User: What chemical problem does this site pose for an antibody?

Expert: The target, a ParE-like toxin domain-containing protein from Cedecea sp. NFIX57, presents exposed proline and aromatic rings beside positive charges and polar groups. A binder has to cover the rings while giving their polar neighbours partners. Every structure and change in binding described here is computed, not measured.

User: Here is the target: MPRTNVVEAVPGLTLASPAPPACLSKANRQVMAFREGAHNYCQLKDRRQKGVLKINVGPFWRLFSRNNGESWVLMTHERYDTERKKKR

And the starting antibody Fv, numbered sequentially along each chain: VH: QVQLVESGGGVVQPGRSLRLSCAASGFTFSKYAMHWVRQAPGKGLEWVAVMNAGSGSTDYVDSVKGRFTISRDNSKNTLYLQMNRLRAEDTAVYYCARFDDFVLDPDGRYYFNGIDVWGQGTTVTVSS VL: DIQMTQSPSSLSASVGDRVTITCRASQGIDDDLGWYQQKPGKAPKRLIYAASNLQSGVPSRFSGSGSGTEFTLTISSVQPEDFVTYYCLQEYSRKFTFGGGTKVEIK

This is the structural model for those sequences.
């Protein structure tokens, strides 16, 4: 039977690990809201890293960007906590 | 049936410690994030702490950080709240709550869920 | 931390009235908002999840709307059992935040 609930990531969004379809659907909506000018993000303050942004997807998932929202990676909040500490 | 039952409340003096328990039944306990929520007499609801499933990561409301510790024992289907250096302001009914993040409905749609099950509460009174 | 401003803190209504309760978030929280009812001496009970989805077993007179920062719980025709307290809850961050509550009283 054909699947009836497939969700695909919008352009510019990649996944660091598999996410439930509902999580990806919310992530898509959050990325589109960002592109439409919503202030749904938090900018990390670091004098060595500009344009590092985060958006929550529920309490346990994060969208992470290192290029001022040009592209986003969806990950668990635990992975995000590790990734945001890395220097580039 | 899904059930959460809190215990361990009582009357204690300021500065003392108390440990609350929340016995879970009717679901796979280890798969759910668990929360503590409290309510002071005549006041509103206040979130206290969370422990995620899997990773076991935690977070706390600022007023209890360093004094309260959330923990769980999956082999006993039990959530705990260790409360140290208790203050009068900690007087409240303490509720255990289950969080479910993303669910599949029978029609094949996924959606965000949230806190869906509450215990009956256990009362903590901190007074001289 | 995300602040949730719930209004009004109390209201008076007669049976059959339309009741509207609002919550405003200090930042965008998508649709990560639940509405809860609490009767005196009892644990809270969920009415609405994800801003607009009616919990199974909850009467259809209850509805929720909103996304982002503005959210509304509506009781289309309030009944005697509805004269209790209501809370919104943001579940967007790991540090959850309740609104201050709304006590619905009989006029």
């Amino acid at each position: 039977m054909p699947r009836t609930n497939v969700v695909e990531a919008v352009p510019g969004l990649t996944l660091a690990s598999p996410a439930p379809p509902a999580c990806l659907s919310k992530a898509n909506r959050q990325v589109m809201a960002f592109r439409e000018g919503a202030h749904n993000y938090c900018q990390l303050k670091d004098r060595r890293q500009k344009g590092v942004l985060k958006i929550n997807v529920g309490p346990f998932w994060r969208l992470f960007s290192r290029n001022n929202g040009e592209s986003w990676v969806l990950m668990t909040h635990e992975r995000y906590d590790t990734e945001r500490k890395k220097k580039r | 049936q899904v059930q959460l039952v809190e215990s361990g409340g009582g009357v204690v003096q300021p500065g003392r410690s108390l440990r609350l328990s929340c016995a879970a039944s009717g679901f796979t306990f280890s798969k759910y994030a668990m929360h503590w929520v409290r309510q002071a007499p005549g006041k509103g609801l206040e979130w206290v702490a969370v422990m995620n499933a899997g990773s076991g990561s935690t977070d706390y409301v600022d007023s209890v950080k360093g004094r309260f510790t959330i923990s769980r024992d999956n082999s006993k289907n039990t959530l705990y709240l260790q409360m140290n250096r208790l203050r009068a302001e900690d007087t409240a009914v303490y509720y255990c709550a289950r969080f479910d993040d993303f669910v599949l409905d029978p029609d094949g749609r996924y959606y965000f869920n949230g806190i869906d099950v509450w215990g009956q509460g256990t009362t903590v009174t901190v007074s001289s | 931390d995300i602040q949730m401003t719930q209004s009004p803190s109390s209201l008076s209504a007669s049976v059959g009235d339309r009741v509207t309760i609002t919550c405003r978030a200090s930042q965008g929280i998508d649709d990560d908002l639940g509405w809860y009812q609490q009767k005196p001496g009892k644990a809270p009970k969920r009415l609405i999840y994800a801003a607009s989805n009616l919990q199974s077993g909850v009467p259809s007179r209850f509805s929720g709307s909103g996304s982002g920062t503005e959210f509304t719980l509506t009781i289309s025709s309030v009944q005697p059992e509805d004269f209790v307290t209501y809370y919104c809850l943001q579940e967007y961050s790991r540090k959850f935040t309740f609104g201050g509550g709304t006590k619905v009283e009989i006029k």

Heavy Tyr110, in CDR-H3, rests against target Pro21 and Ala22. Does tyrosine 110 to methionine reduce affinity?

Expert: Yes, predicted affinity falls sharply. No reliable pose emerges, so the cause is uncertain, but a flexible chain may cover proline less well than a flat ring.

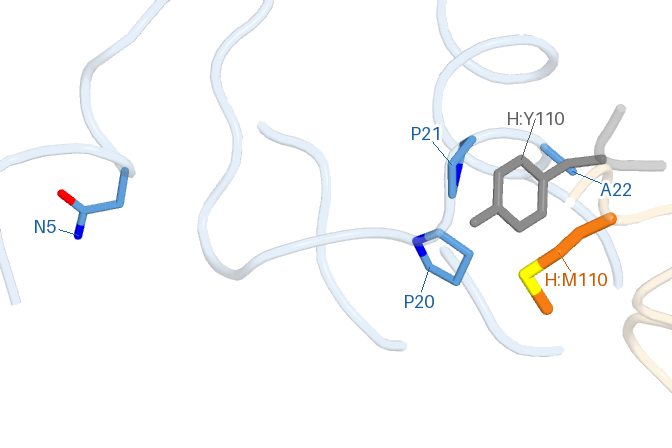
Heavy tyrosine 110 to methionine near target Pro21 and Ala22, with the old side chain gray, the new one orange and target residues blue. Each close-up shows one of several predicted models, with close polar atoms joined by dashes; a bond that most other predictions lack is treated as absent in the text.

User: Light Glu91, in CDR-L3, grazes target Gly58 and Pro59. Does glutamate 91 to aspartate favour or disfavour binding?

Expert: It disfavours predicted binding. The shorter acid grazes the same residues, and heavy Tyr110 gains contact with target Pro20, so the contacts don't explain the loss.

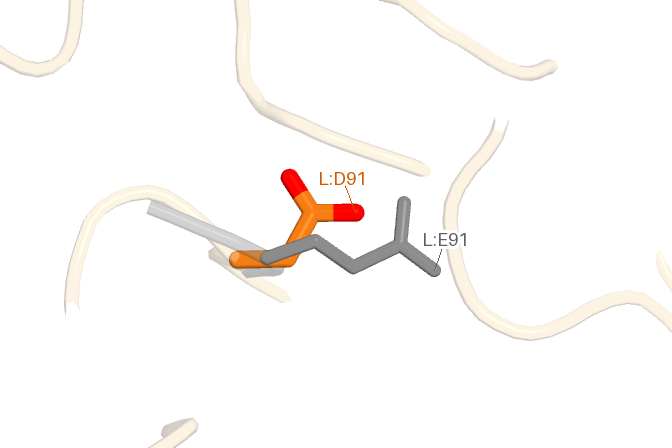
Light glutamate 91 to aspartate, with no target residue close enough to draw.

User: Light Tyr92, in CDR-L3, lies against target Asn56, hydrogen bonding through both backbone and side chain. Would tyrosine 92 to phenylalanine hurt?

Expert: Yes, it's predicted to hurt. The packing and backbone bond remain, but the side-chain bond goes, as does heavy Ser57's bond to target His77. The missing hydroxyl probably matters on this polar patch.

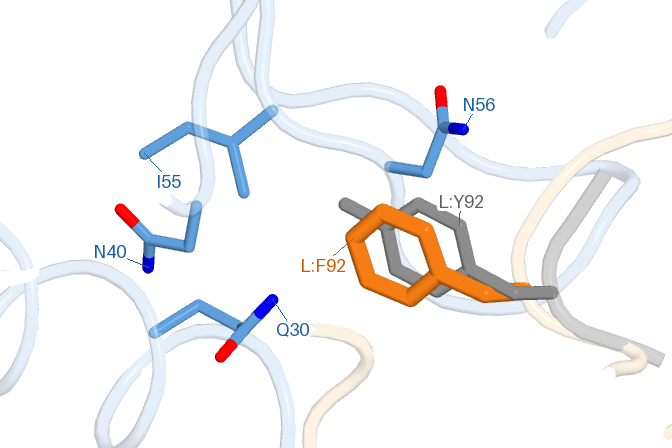
Light tyrosine 92 to phenylalanine near target Asn40 and Asn56.

User: Heavy Asp101, in CDR-H3, only brushes target Phe60. Would aspartate 101 to tryptophan be a gain or a loss?

Expert: A predicted loss, with no trustworthy pose to explain it. The bulky ring might disturb the loop.

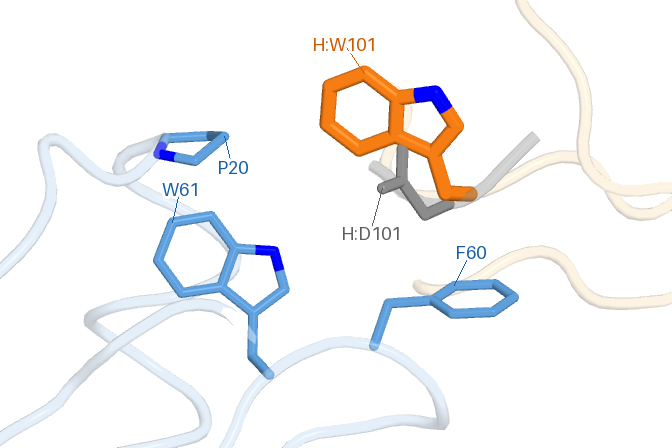
Heavy aspartate 101 to tryptophan near target Phe60 and Trp61.

User: Back to heavy Tyr110, on target Pro21 and Ala22. Is tyrosine 110 to isoleucine harmful or helpful?

Expert: Harmful, the prediction suggests, again without a dependable pose. Together with methionine, this implies that hydrophobicity alone cannot replace tyrosine.

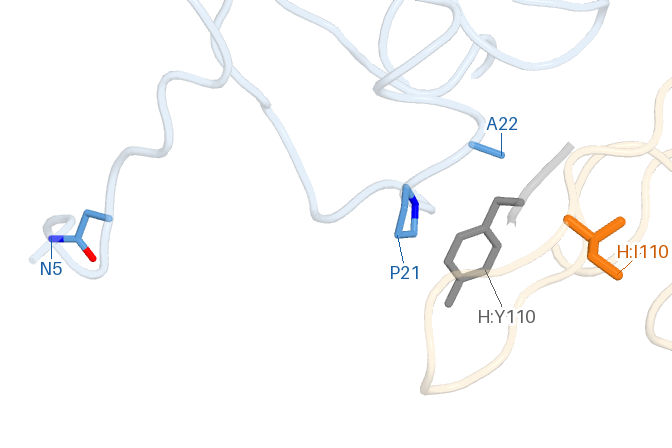
Heavy tyrosine 110 to isoleucine near target Pro21 and Ala22.

User: Light Tyr92 packs and hydrogen bonds at target Asn56. Imagine a variant differing only by tyrosine 92 to asparagine. How would affinity compare?

Expert: Predicted affinity is much higher, and this becomes the running best. Asn92 touches and hydrogen bonds to Asn56, light Gly28 gains a backbone-to-backbone bond with target His39, and light Arg94 no longer sits near the like charge of target Arg62. A compact amide probably lets the light chain settle more comfortably.

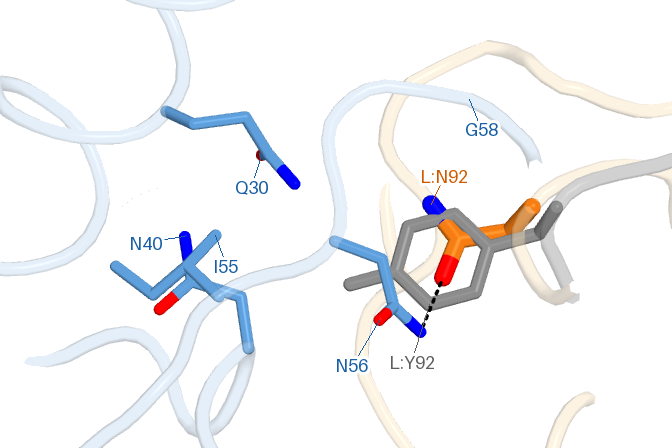
Light tyrosine 92 to asparagine near target Asn40 and Asn56.

User: With Asn92 carried forward, heavy Phe112 in CDR-H3 lies on target Lys26, Val57 and Gly58. Does phenylalanine 112 to methionine reduce affinity?

Expert: No, predicted affinity holds about steady. Methionine merely skims target Gly58 and Pro59, but heavy Val50 now meets target Phe60, perhaps compensating.

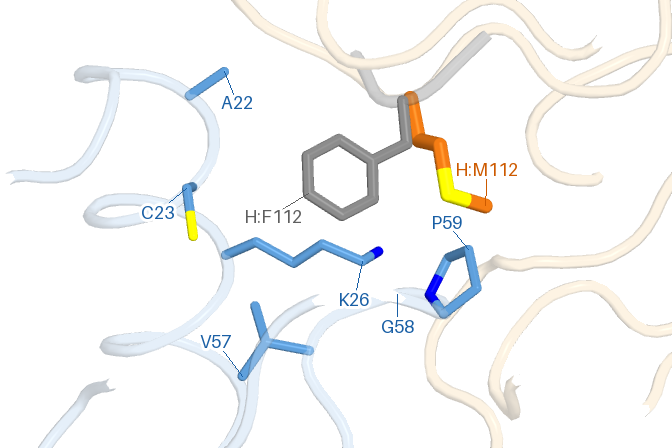
Heavy phenylalanine 112 to methionine near target Lys26, Gly58 and Pro59.

User: Heavy Asn52, in CDR-H2, touches target Phe60. Comment on whether asparagine 52 to phenylalanine favours binding.

Expert: It disfavours binding in the model. The ring reaches target Phe60 and His77, but heavy Ser57 loses its bond to target Glu78, and light Arg94 leaves Phe60 and nears target Arg62. Bulk seems to displace useful neighbours.

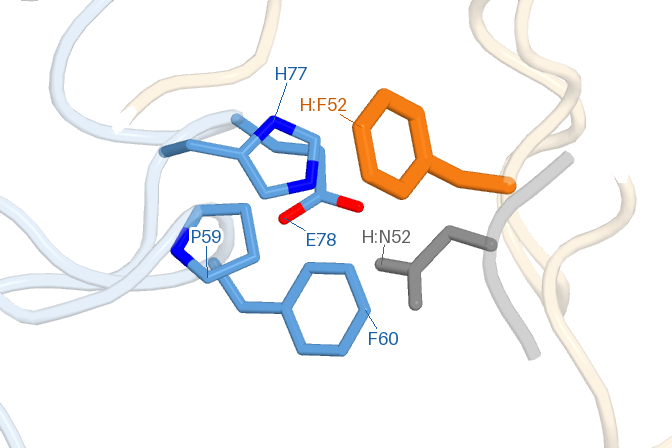
Heavy asparagine 52 to phenylalanine near target Phe60, His77 and Glu78.

User: Light Phe96, in CDR-L3, sits against target Pro59. Would phenylalanine 96 to tryptophan hurt?

Expert: Yes, it's predicted to hurt badly. Tryptophan hardly reaches Pro59, while heavy Phe99 and Ala33 lose their hold on target Pro59 and Phe60 respectively. The larger ring likely distorts the pocket that both chains form.

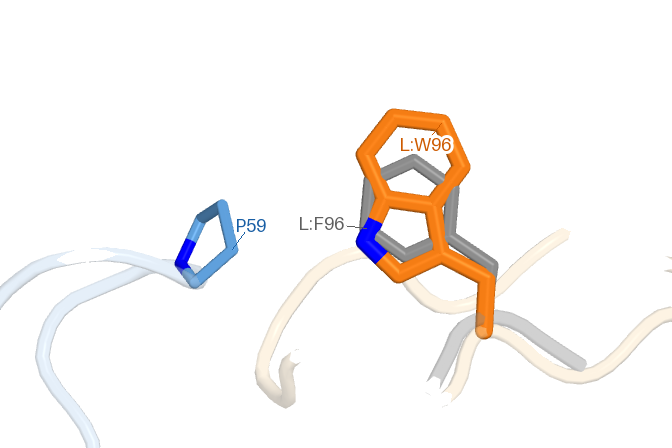
Light phenylalanine 96 to tryptophan near target Pro59.

User: Heavy Phe102, in CDR-H3, contacts target Ala22. Is phenylalanine 102 to valine a gain or a loss?

Expert: Neither, by prediction. Valine makes no lasting target contact, and neighbours trade interactions, with heavy Asn52 gaining a bond to target His77. The ring appears dispensable in this design.

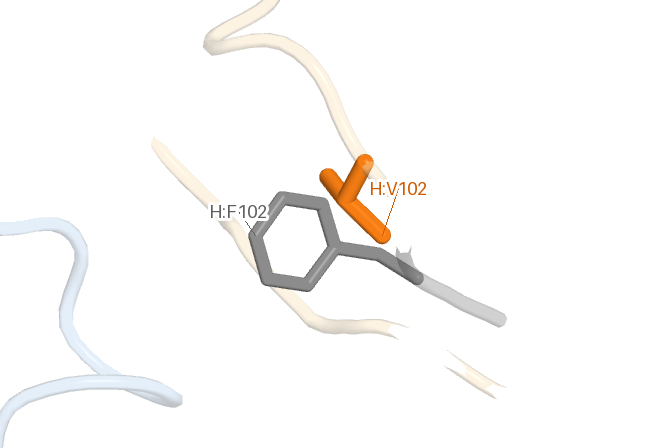
Heavy phenylalanine 102 to valine, with the old binder laid onto the new pose and no target residue close enough to draw.

User: Heavy Val50, in CDR-H2, lightly touches target Phe60. Is valine 50 to arginine harmful or helpful?

Expert: Neither, as modelled. Arginine packs against Phe60 and new hydrogen bonds appear elsewhere, but heavy Ser57's bond to target Glu78 goes. The changes may cancel.

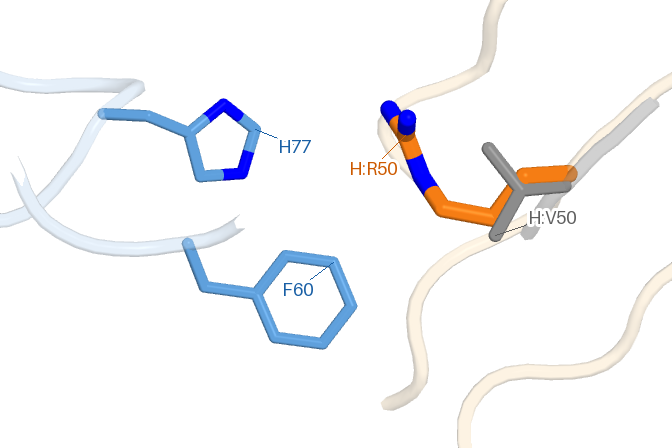
Heavy valine 50 to arginine near target Phe60 and His77.

User: Heavy Phe112 covers target Lys26, Val57 and Gly58. How would a variant with only phenylalanine 112 to tyrosine compare?

Expert: Its expected affinity is comparable. The ring covers target Lys26, Gly58 and Pro59, and the hydroxyl finds no target partner, which may be why little changes.

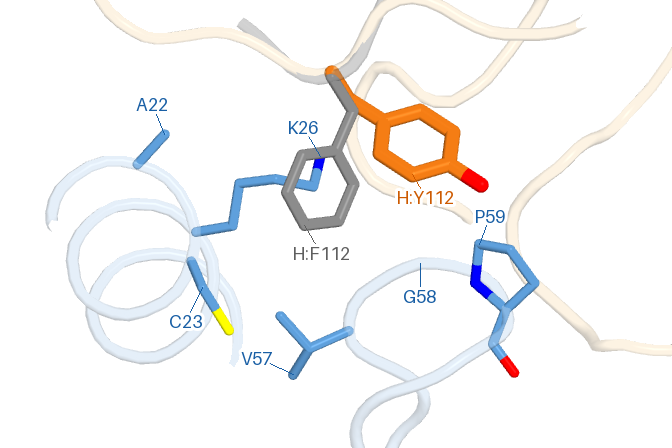
Heavy phenylalanine 112 to tyrosine near target Lys26, Gly58 and Pro59.

User: Light Gln27, in CDR-L1, skirts target His39, Asn40, Cys42 and Asn56. Does glutamine 27 to threonine reduce affinity?

Expert: No, predicted affinity stays much the same. Threonine hydrogen bonds to His39's backbone, but at the rim such a bond may simply replace one to water.

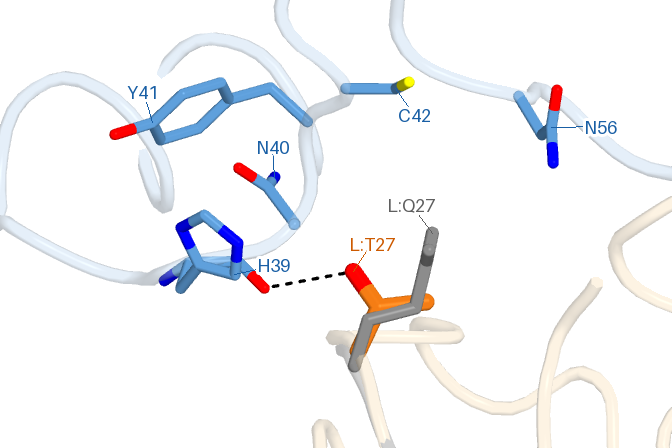
Light glutamine 27 to threonine near target His39, Asn40 and Cys42.

User: Light Arg94, in CDR-L3, leans on target Pro59, Phe60 and His77. Does arginine 94 to threonine favour or disfavour binding?

Expert: It does neither in the prediction. Threonine gives up Pro59 but keeps Phe60 and His77, suggesting that the positive charge is unnecessary.

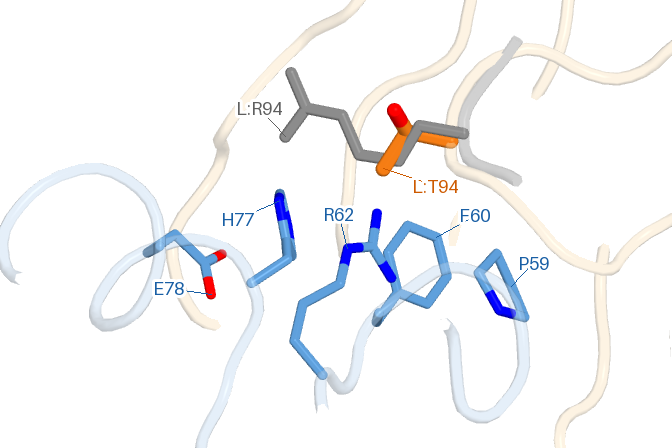
Light arginine 94 to threonine near target Pro59, Phe60 and His77.

User: Light Asn92 touches and hydrogen bonds to target Asn56. Would asparagine 92 to tryptophan hurt?

Expert: Yes, the predicted loss is large. Yet tryptophan packs against target Asn40, Ile55 and Asn56, and bonds to target Gln30 and Asn56's backbone. Those contacts don't explain the drop, though fitting so large a ring may impose strain.

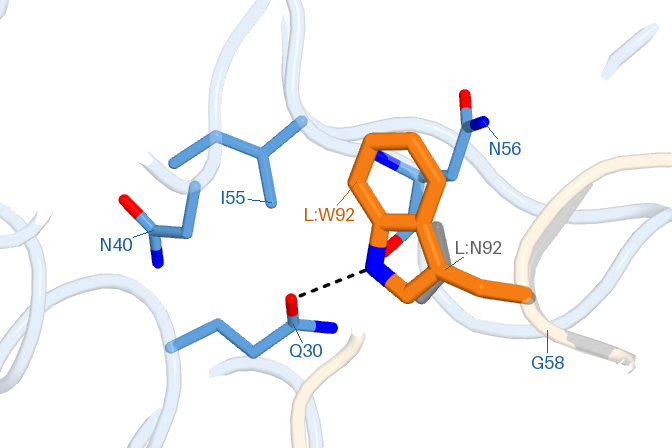
Light asparagine 92 to tryptophan near target Gln30, Asn40, Ile55 and Asn56.

User: At that same contact with target Asn56, would light asparagine 92 to arginine be a gain or a loss?

Expert: A large predicted loss. Arginine bonds to target Gln30, Asn40 and Asn56, but light Gly28's bond to target His39 disappears, along with light Asp31's salt bridge to target Arg29. Size again seems unwelcome, and positive charge may suit this basic surface poorly.

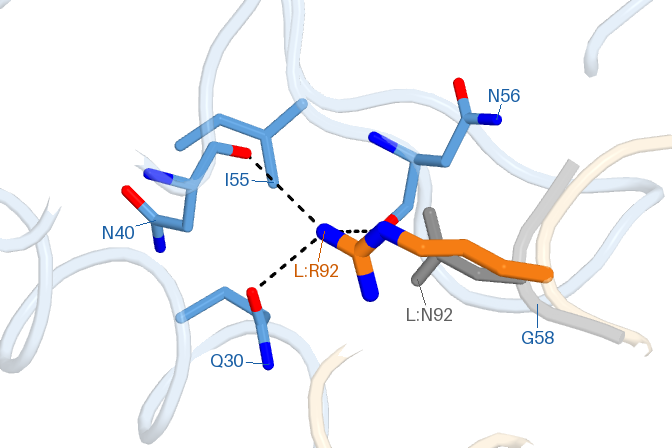
Light asparagine 92 to arginine near target Gln30, Asn40 and Asn56.

User: Heavy Asp100, in CDR-H3, has no consistent target contact. Is aspartate 100 to leucine harmful or helpful?

Expert: Helpful, according to the prediction, and it becomes the running best. Leucine makes no steady contact either, but heavy Phe102 now reaches target Trp61, while light Asn92 loses its packing on target Asn56. The benefit is probably indirect, perhaps through the loop's shape.

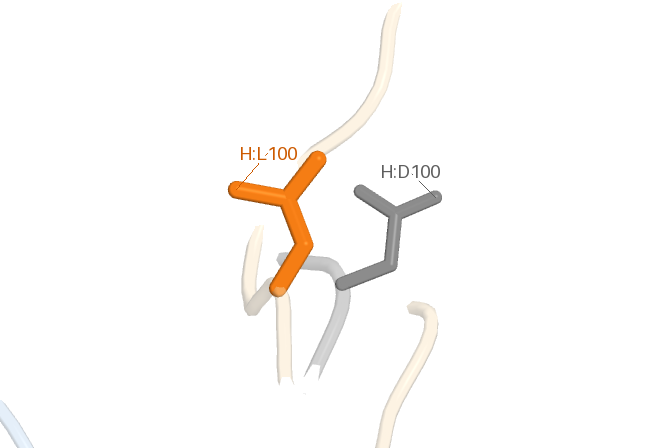
Heavy aspartate 100 to leucine, with no target residue close enough to draw.

User: Which design is best overall?

Expert: The one combining light tyrosine 92 to asparagine with heavy aspartate 100 to leucine. It is predicted to bind far better than the start, with a confidently modelled interface.

Its sequence is: VH: QVQLVESGGGVVQPGRSLRLSCAASGFTFSKYAMHWVRQAPGKGLEWVAVMNAGSGSTDYVDSVKGRFTISRDNSKNTLYLQMNRLRAEDTAVYYCARFLDFVLDPDGRYYFNGIDVWGQGTTVTVSS VL: DIQMTQSPSSLSASVGDRVTITCRASQGIDDDLGWYQQKPGKAPKRLIYAASNLQSGVPSRFSGSGSGTEFTLTISSVQPEDFVTYYCLQENSRKFTFGGGTKVEIK

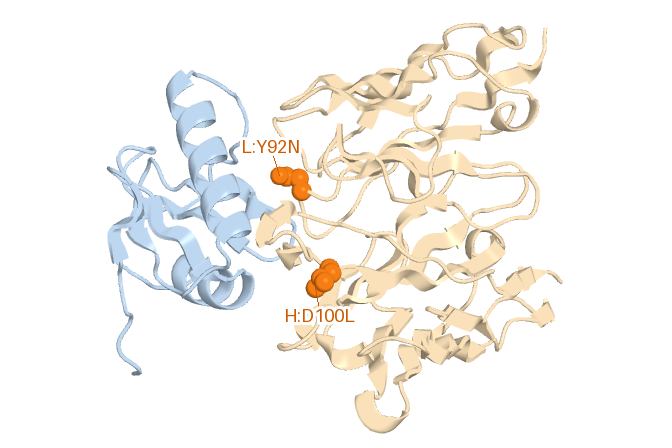
The whole final complex, with the target pale blue, the binder pale orange and the side chains that differ from the start as orange spheres.

User: So what does this target want from a binder?

Expert: The predictions favour a snug pocket around target Pro59 and Phe60, lined by light Phe96 and heavy Ala33 and Phe99, with heavy Tyr110 over target Pro21 and Ala22. They favour a small amide at light 92 facing target Asn56, and leucine over aspartate at heavy 100.

Light Asp30, Asp31 and Asp32 pair with target Lys26, the first two also with Arg29, while heavy Asn52, Ser55 and Ser57 bond to target Glu78. Of these, only Asn52 is tested by replacement. Heavy 50, 102 and 112 and light 27 and 94 tolerate the replacements tried, without clear gain.

The predictions argue against added bulk at light 92 and 96 or heavy 52 and 101, aliphatic replacements for heavy Tyr110, and shortening light Glu91. Here, a side chain that preserves its neighbours' fit seems to matter more than one that adds contacts.